# Nanobody design against a CDK2-interacting protein-like target

The target is cyclin-dependent kinase 2-interacting protein-like isoform X1, from Aculeata.

Target sequence, possibly a single domain: MNKAQFSPVSKISPPAKMAQGRNLTGSARHIRDLTADIHASIQQWNTLHLQGVTLLKNITLAKQDESYSPSLQELCDELEIICNGLDDVVLNLGQITHQMKITTSLDNSTHKLFATWPRTKFGQVAESIYNAYSREVKVKCKILEDAAHYCSESWKMLFLASWVHQPLLSEDLTVLLESMLIETGHR

Starting nanobody (VHH), numbered sequentially rather than by an antibody scheme: EVQLVESGGGLVQPGGSLRLSCAASGRTDSVYLMGWYRQAPGKGRELVAGINADIGVTGYADSVKGRFTISRDNAKNTLYLQMNSLRPEDTAVYYCAFNTLEGRGGRDELFDYWGQGTLVTVSS

Here is the predicted structure of the unmutated complex.
């Protein structure tokens, strides 16, 4: 039992969101809520990521020579706070992944909790997301360390491109998250 | 796993040139960032040159800019460092290093995999 949303209206639209909450089992409700928590964590990551872009650009502008300055130190301190925030997002994603796996294994049922996904897919998708962000944060934190000590035009472009590009956060992860949101009734 | 083997080091006179190579084997399809570090006697490790695997943006230490060129050959899984106009201050052990999507390195290092190093000595 997943949802009873209605407007049975539209045959060309994706499945309508059903009235929920009260109709979900304990496990299904928990998986739905954990999915929302993954989404919220990624939104927090995106906010911190964009703030980091601005800080990194300002660090490259402030570092016009090899001299280290008080304003450069303040910018680096702010970027470190951003990196600590990104670390916290990754820690939270790991905790959610753990809870996802526990919740889907609480009984011996092979029945699907929602429309299409087998029970094990929730933990697998959560883990894929967690692993990708866990690796990306290592790159961002190392950029912080290196950007403070390197001021040539070439380094500025390398570190900024590496931060902005986020190559470990592929489009596949975006599709996986959207699929999970759809499966659990958030879409 | 990724395995890295450097070559091309040696003894060279000031003003000379050397080309370092780093042959990569293993699972390299997830390599994202590559670089060359050096460590001179009694000094800390220095990032000399770096390249982003996907978009090819490069970076250099000021001490080598204009003299060193990093490049890669994706077909051969090889990273290069062309070193021209060498100076005695360039004497060091040079290491190549790769960061991968599946890296196992510690949190305090940008790169997950390192080669054994190749010695470059610039002396008259």
């Amino acid at each position: 039992m997943n949802k009873a949303q209605f407007s049975p209206v539209s045959k060309i639209s994706p499945p309508a969101k059903m009235a929920q909450g009260r109709n979900l089992t304990g496990s299904a409700r928990h998986i739905r809520d954990l999915t929302a928590d993954i989404h919220a964590s990624i939104q927090q990551w995106n906010t911190l990521h964009l703030q980091g872009v601005t800080l990194l650009k300002n660090i490259t502008l402030a570092k016009q020579d090899e001299s280290y300055s008080p304003s450069l130190q303040e910018l680096c301190d702010e970027l470190e706070i951003i990196c600590n925030g990104l670390d916290d997002v990754v820690l939270n994603l790991g905790q959610i992944t753990h809870q996802m796996k526990i919740t889907t294994s609480l009984d011996n049922s092979t029945h699907k909790l929602f429309a299409t996904w087998p029970r094990t897919k929730f933990g697998q998708v959560a883990e894929s997301i967690y692993n990708a962000y866990s690796r990306e944060v290592k790159v961002k934190c190392k950029i912080l360390e290196d950007a403070a000590h390197y001021c040539s035009e070439s380094w500025k472009m390398l570190f900024l491109a590496s931060w902005v590009h986020q190559p470990l956060l592929s489009e596949d992860l975006t599709v996986l998250l959207e699929s999970m949101l759809i499966e659990t009734g958030h879409r | 796993e990724v395995q890295l083997v450097e070559s091309g080091g040696g003894l060279v006179q000031p003003g000379g040139s050397l080309r370092l190579s780093c042959a990569a084997s293993g699972r390299t399809d997830s390599v994202y960032l590559m670089g060359w570090y050096r460590q001179a006697p009694g000094k800390g490790r220095e990032l000399v040159a770096g390249i982003n695997a996907d978009i090819g943006v490069t970076g250099y230490a000021d001490s080598v800019k204009g003299r060193f060129t990093i490049s890669r050959d994706n077909a051969k899984n090889t990273l290069y460092l062309q070193m021209n106009s060498l100076r005695p201050e360039d004497t060091a052990v040079y290491y190549c290093a790769f960061n991968t999507l599946e890296g196992r390195g510690g949190r305090d290092e940008l790169f997950d995999y390192w080669g054994q190093g190749t010695l470059v000595t610039v002396s008259s």

All structures and effects here come from computational prediction, with nothing measured in a lab.

## Round 1: V31I/Y32V/L33Y

The CDR1 replacements V31I/Y32V/L33Y have a large positive predicted effect and become the baseline. Binder Val32 keeps the old tyrosine's contact with target Val139 but loses Pro167. Where Leu33 rested on target Leu158, Tyr33 lightly brushes Ile143, Leu158 and Ser162. Position 31 makes no stable contact before or after.

The pose shifts: binder Asp108 gains a salt bridge to target Arg135, binder Asp62 hydrogen-bonds to target Ser154, and binder Leu101 leaves target Leu168. This reseating may explain the gain, though no single replacement can be credited.

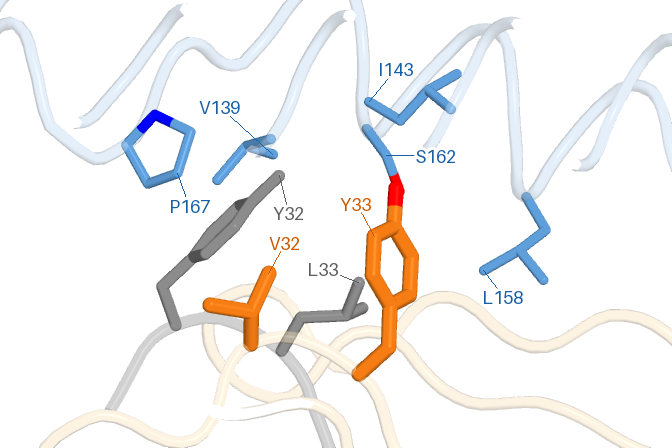
L33Y and Y32V near target Val139, Ile143, Leu158, Ser162 and Pro167, with old side chains gray, new ones orange and target residues blue. The close-ups each come from a single predicted structure, whose polar contacts are dashed; some don't hold up in repeat predictions, and the text doesn't count them.

## Round 2: Y33F/D108L

For Y33F/D108L, the predicted effect is strongly negative, and the baseline stays. Binder Phe33, lacking the hydroxyl, settles against target Leu158 and Ser162. In CDR3, Leu108 gives up the salt bridge to target Arg135 and lies against His149 instead. Binder Asp62 also loses its bond to target Ser154. Lost polar pairings may contribute, but the two replacements cannot be separated.

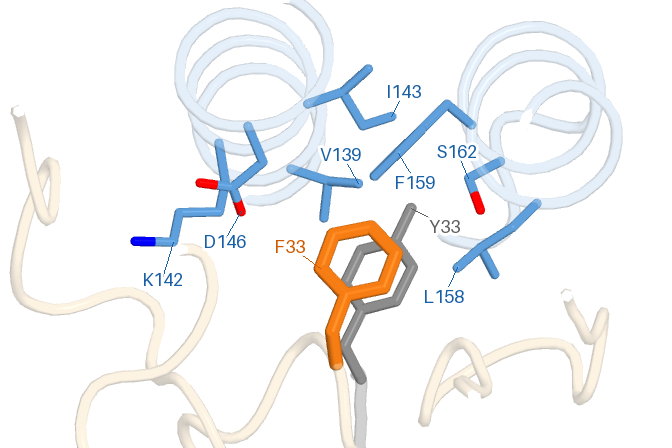
Y33F among target Val139, Lys142, Ile143, Asp146, Leu158, Phe159 and Ser162.

## Round 3: G50T/I55L

G50T/I55L, in CDR2, has a large negative predicted effect and is dropped. In the baseline, binder Gly50 grazes target Trp155 and Leu158, while binder Ile55 rests on target Ala161 and His165. The variant cannot be placed reliably. Threonine may crowd the space at position 50, or leucine's different branching may fit poorly at 55.

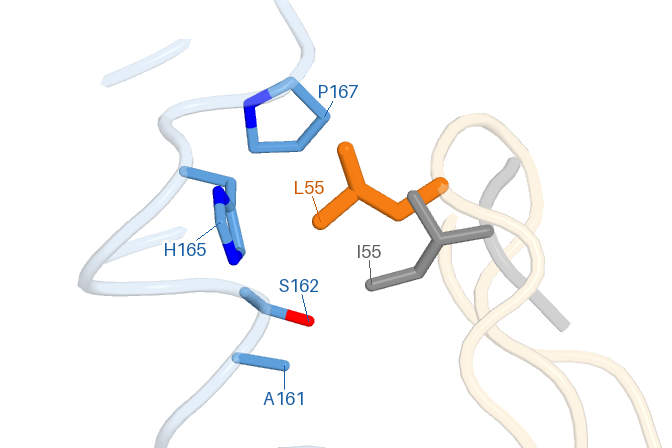
I55L beside target Ala161, Ser162, His165 and Pro167.

## Round 4: Y33F/V57L

With Y33F/V57L, the predicted effect is strongly negative, and neither is kept. Binder Val57 in CDR2 had been lying against target Met157 and Ala161, with Tyr33 making only light contacts. Both replacements are conservative, yet no dependable binding arrangement emerges. The missing hydroxyl, the longer aliphatic side chain or both could be responsible.

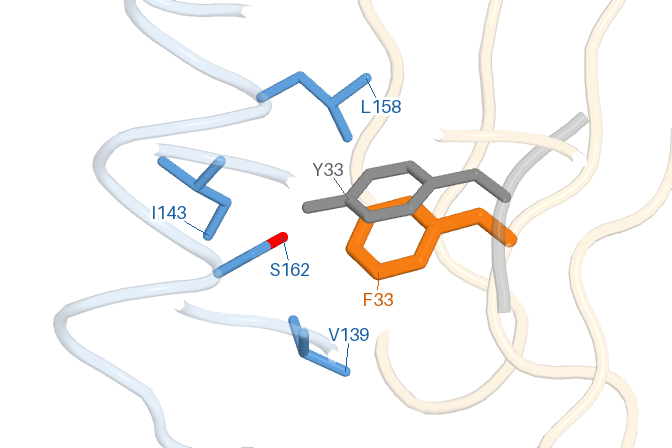
Y33F with target Val139, Ile143, Leu158 and Ser162.

## Round 5: D54G

D54G alone gives a large negative predicted effect, so the baseline holds. Binder Asp54 in CDR2 leans on target His165 and hydrogen-bonds to it, whereas glycine hardly reaches it. Losing that interaction probably accounts for the cost on this particular baseline.

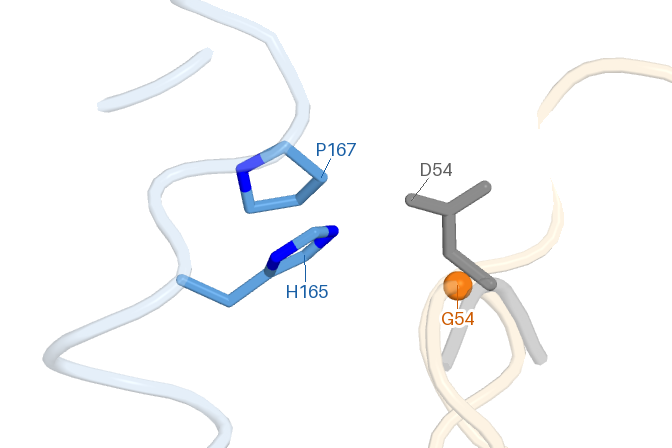
D54G next to target His165 and Pro167.

## Round 6: S30E/N99S/D108N

The predicted effect of S30E/N99S/D108N is sharply negative, and the set is discarded. Binder Ser30 in CDR1 and Asn99 in CDR3 had only glancing contacts, with target Arg135 and Lys142 respectively. Asparagine at binder position 108 removes the charge that paired with target Arg135. Without a reliable pose for the variant, the cause stays open.

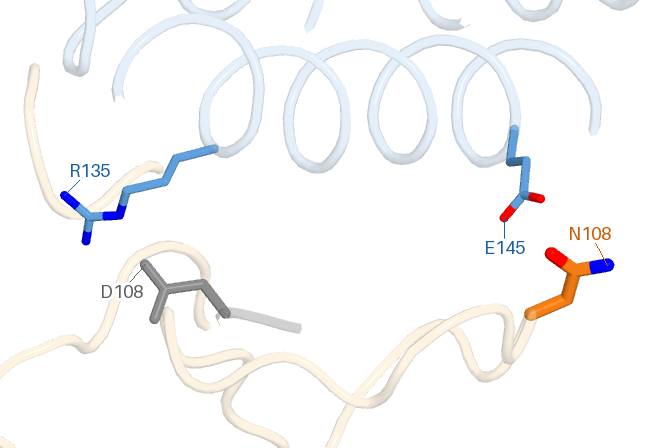
D108N near target Arg135 and Glu145, with the variant superimposed on the earlier design's pose.

## Round 7: N99W

N99W is strongly negative in its predicted effect and is not retained. Binder Asn99 just reaches target Lys142, and with tryptophan there the nanobody has no well-defined placement. The bulky indole may be too large for the base of CDR3.

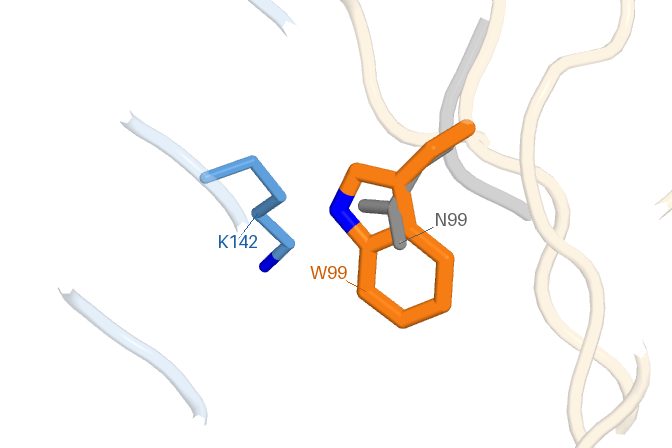
N99W beside target Lys142.

## Round 8: T100I

T100I has a positive predicted effect and joins the baseline. Neither side chain at this CDR3 position touches the target consistently. The gains are elsewhere: binder Glu109 forms a salt bridge with target Lys138, and binder Asp54 and Val57 pick up target Pro167 and Leu158 respectively. The benefit seems indirect, perhaps through the way a more hydrophobic side chain shapes the loop.

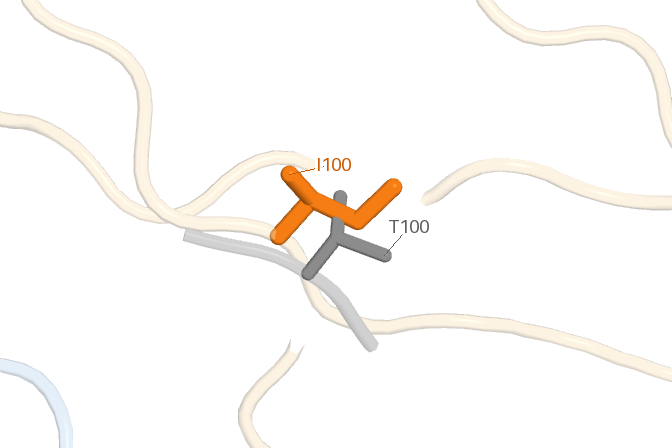
T100I, with no target residue close enough to draw.

## Round 9: D54G/N99P

For D54G/N99P, the predicted effect is positive, and both carry forward. Binder Pro99 sits against target Lys142, which asparagine only grazed, while Gly54 gives up target Pro167. CDR1 also engages more fully: Val32 adds target Lys142 and Ile143, and Tyr33 hydrogen-bonds to target Asp146.

Unlike in round 5, binder Asp54 has no hydrogen bond to target His165 going into this round, so removing it may cost less. Proline may also stiffen CDR3 usefully, but it is not tested alone.

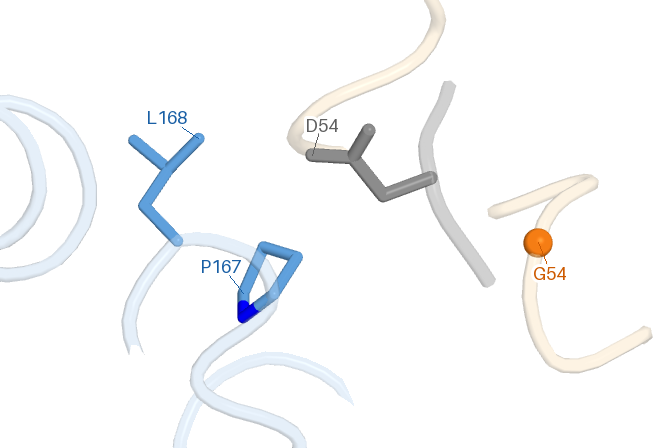
D54G near target Pro167 and Leu168.

## Round 10: G59F

G59F produces a large negative predicted effect and is set aside. Binder Gly59, at the end of CDR2, lies just within reach of target Ser154, Trp155 and Leu158. The phenylalanine variant yields no trustworthy complex, suggesting too little room for a ring despite the hydrophobic neighbors.

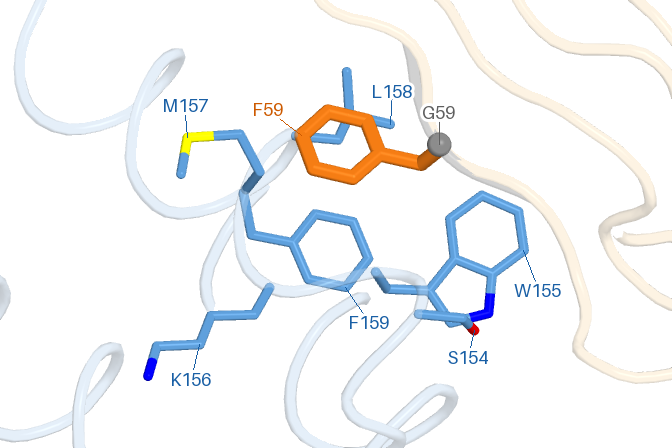
G59F against target Ser154 through Phe159, with the variant superimposed on the earlier design's pose.

## Round 11: Y33S/G59P

The predicted effect of Y33S/G59P is strongly negative, leaving the baseline unchanged. By now binder Tyr33 nestles among target Lys142, Ile143, Leu158, Phe159 and Ser162 and hydrogen-bonds to Asp146. Serine is too short to fill that space, and proline at binder position 59 restricts the backbone. Either could explain why the variant finds no clear pose.

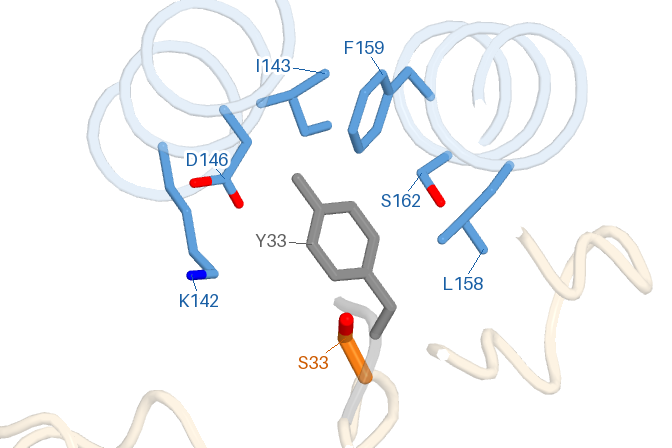
Y33S among target Lys142, Ile143, Asp146, Leu158, Phe159 and Ser162, with the variant overlaid on the earlier design's pose.

## Round 12: D108F

With D108F, the predicted effect is about neutral, and the baseline keeps aspartate. Binder Phe108 loses the salt bridge to target Arg135 but lies against that residue and Ser134. Aromatic rings can pack well on arginine, which may offset the loss. The charge at position 108 therefore appears dispensable here.

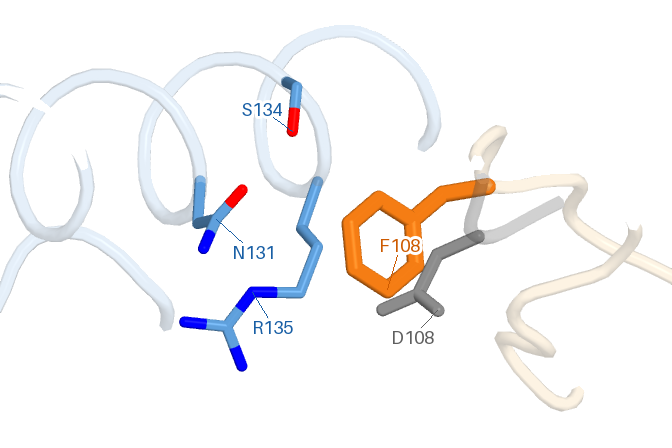
D108F beside target Asn131, Ser134 and Arg135.

## Round 13: I51L/L101Q/E109W

I51L/L101Q/E109W has a large negative predicted effect and is dropped. Binder position 51 in CDR2 skims target Leu158 either way. In CDR3, Gln101 keeps target Lys138 but loses Arg135, and Trp109 trades the salt bridge to target Lys138 for contacts with Glu80, Cys83, Asn84, Cys141 and Leu144. The pose shifts, and binder Val32 leaves target Val139, Lys142 and Ile143. The new packing apparently fails to repay these losses.

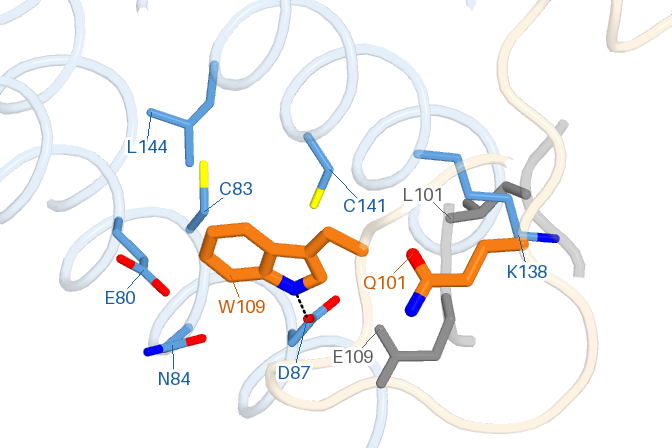
E109W and L101Q near target Glu80, Cys83, Asn84, Lys138, Cys141 and Leu144, with the old binder overlaid on the new pose.

## Round 14: I31T/G59D/D108S

For I31T/G59D/D108S, the predicted effect is negative, and the baseline stands. Binder position 31 moves from target Val139 to Pro167. Binder Asp59 presses on target Trp155 and Leu158 and hydrogen-bonds to the backbone of Met157 and Leu158. At binder position 108, a backbone hydrogen bond replaces the salt bridge to target Arg135.

Despite further new hydrogen bonds, binder Val32 loses target Lys142 and Ile143, and binder Tyr33 loses its packing against target Asp146. Disturbing CDR1, or placing a carboxylate beside hydrophobic residues, may outweigh the gains.

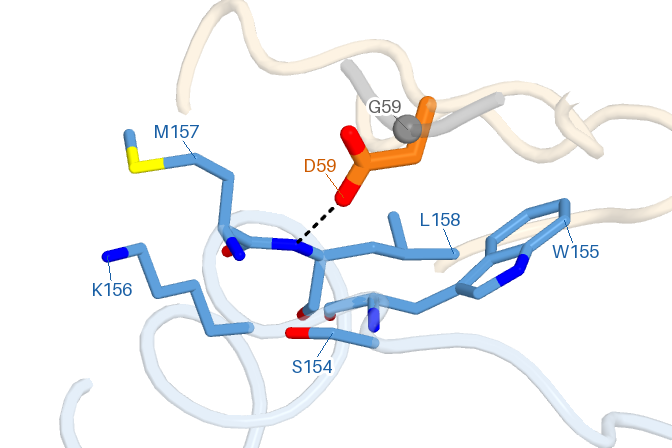
G59D alongside target Ser154, Trp155, Lys156, Met157 and Leu158.

## Round 15: L110E

L110E brings a strongly negative predicted effect and is not kept. Binder Leu110 in CDR3 rests on target Lys138 and Lys142, but glutamate makes no lasting contact despite its complementary charge. The pose shifts, and binder Val32 loses target Val139, Lys142 and Ile143. Leucine probably covers the lysines' hydrocarbon stems, a job that suits a carboxylate poorly.

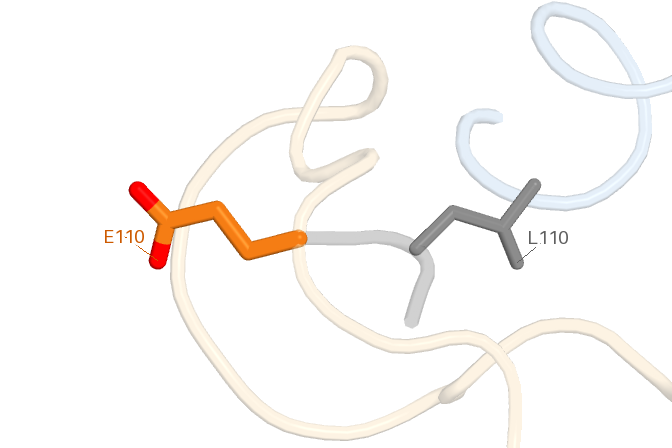
L110E, with the old binder overlaid on the new pose and no target residue near enough to draw.

## Round 16: I51T/V57L

The predicted effect of I51T/V57L is negative, so both are left out. Binder Thr51 brushes target Leu158 much as isoleucine did. Binder Leu57 only skims target Met157, Leu158 and Ala161, where valine sat snugly, and binder Asp62 loses a hydrogen bond to target Ser152. Compact valine may fit this surface better, consistent with round 4, although neither round isolates V57L.

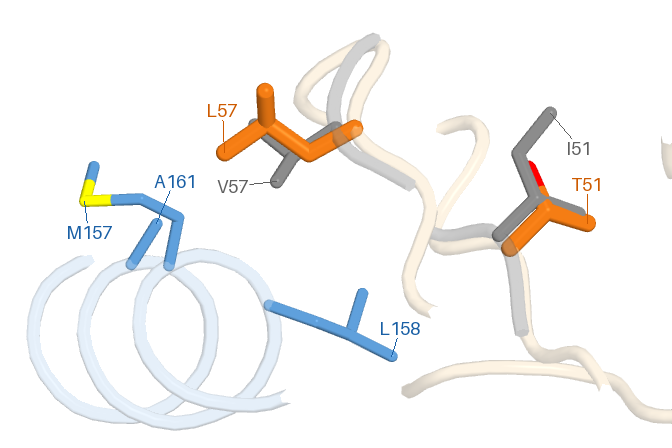
V57L and I51T near target Met157, Leu158 and Ala161.

## Round 17: I31M/Y33N/I55S

I31M/Y33N/I55S gives a large negative predicted effect and is discarded. Small polar side chains replace binder Tyr33, with its bond to target Asp146, and binder Ile55, which covered target Ala161 and His165. Flexible methionine replaces the isoleucine that met target Val139. No reliable pose results, plausibly because so much packing surface disappears at once.

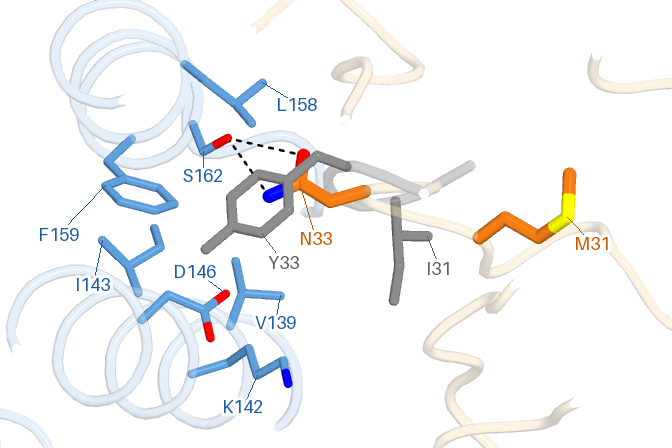
Y33N and I31M among target Val139, Lys142, Ile143, Asp146, Leu158, Phe159 and Ser162.

## Round 18: I31L/G50R/D112N

With I31L/G50R/D112N, the predicted effect is strongly negative, and the baseline remains. The nanobody adopts a different pose. Binder Arg50 pairs with target Asp37, and binder Leu31 grazes target Gln95 instead of resting on Val139. Binder Asn112 in CDR3 exchanges the salt bridge to target Lys142 for a hydrogen bond to Gln99 and contact with Ile102. Arginine's bulk or the lost charge at 112 may disfavor the previous site.

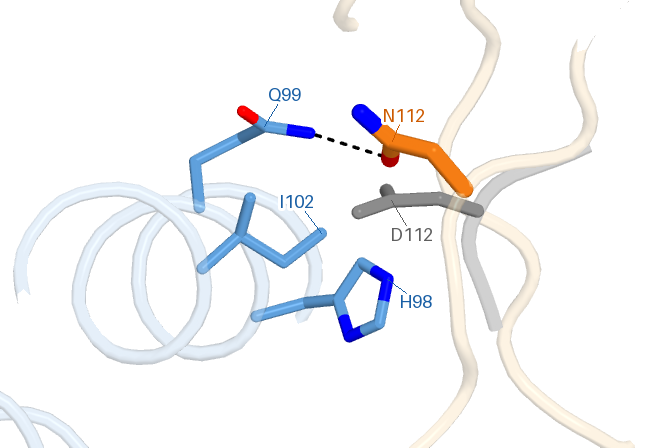
D112N near target His98, Gln99 and Ile102, with the old binder overlaid on the new pose.

## Final design

The best design is the round 9 baseline, carrying V31I/Y32V/L33Y/D54G/N99P/T100I. Relative to the start, the predicted effect is strongly positive, and the interface is modelled with confidence.

Final sequence: EVQLVESGGGLVQPGGSLRLSCAASGRTDSIVYMGWYRQAPGKGRELVAGINAGIGVTGYADSVKGRFTISRDNAKNTLYLQMNSLRPEDTAVYYCAFPILEGRGGRDELFDYWGQGTLVTVSS

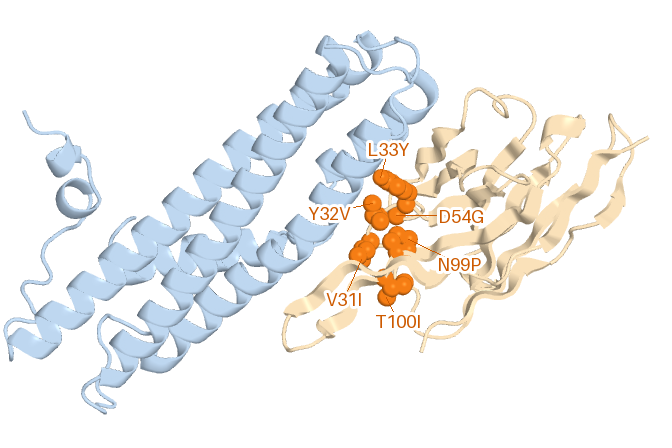
The whole final complex, with the target pale blue, the binder pale orange and side chains that differ from the start as orange spheres.

## What this target wants from a binder

The predictions favor tyrosine at binder position 33, packed among target Ile143, Leu158 and Phe159 and hydrogen-bonded to Asp146. Aliphatic binder residues support it: Ile31 and Val32 on target Val139, Ile55 on target Ala161 and His165, and Val57 on target Met157, Leu158 and Ala161. From the framework, Leu47 and Ala61 meet target Trp155, while Asp62 bonds to target Ser152 and Ser154.

Along target Arg135, Lys138 and Lys142, the favored CDR3 combines nonpolar packing from Pro99, Leu101 and Leu110 with salt bridges from Asp108, Glu109 and Asp112. Position 108 also tolerates phenylalanine, and Ile100 appears to help indirectly.

The predictions argue against glutamate at binder position 110 and large aromatic rings at 59 or 99. Less certainly, since these changes came in combinations, they also disfavor replacing Tyr33 or Ile55 and enlarging Gly50 or Val57. They favor keeping CDR1 seated over gaining new contacts that displace it.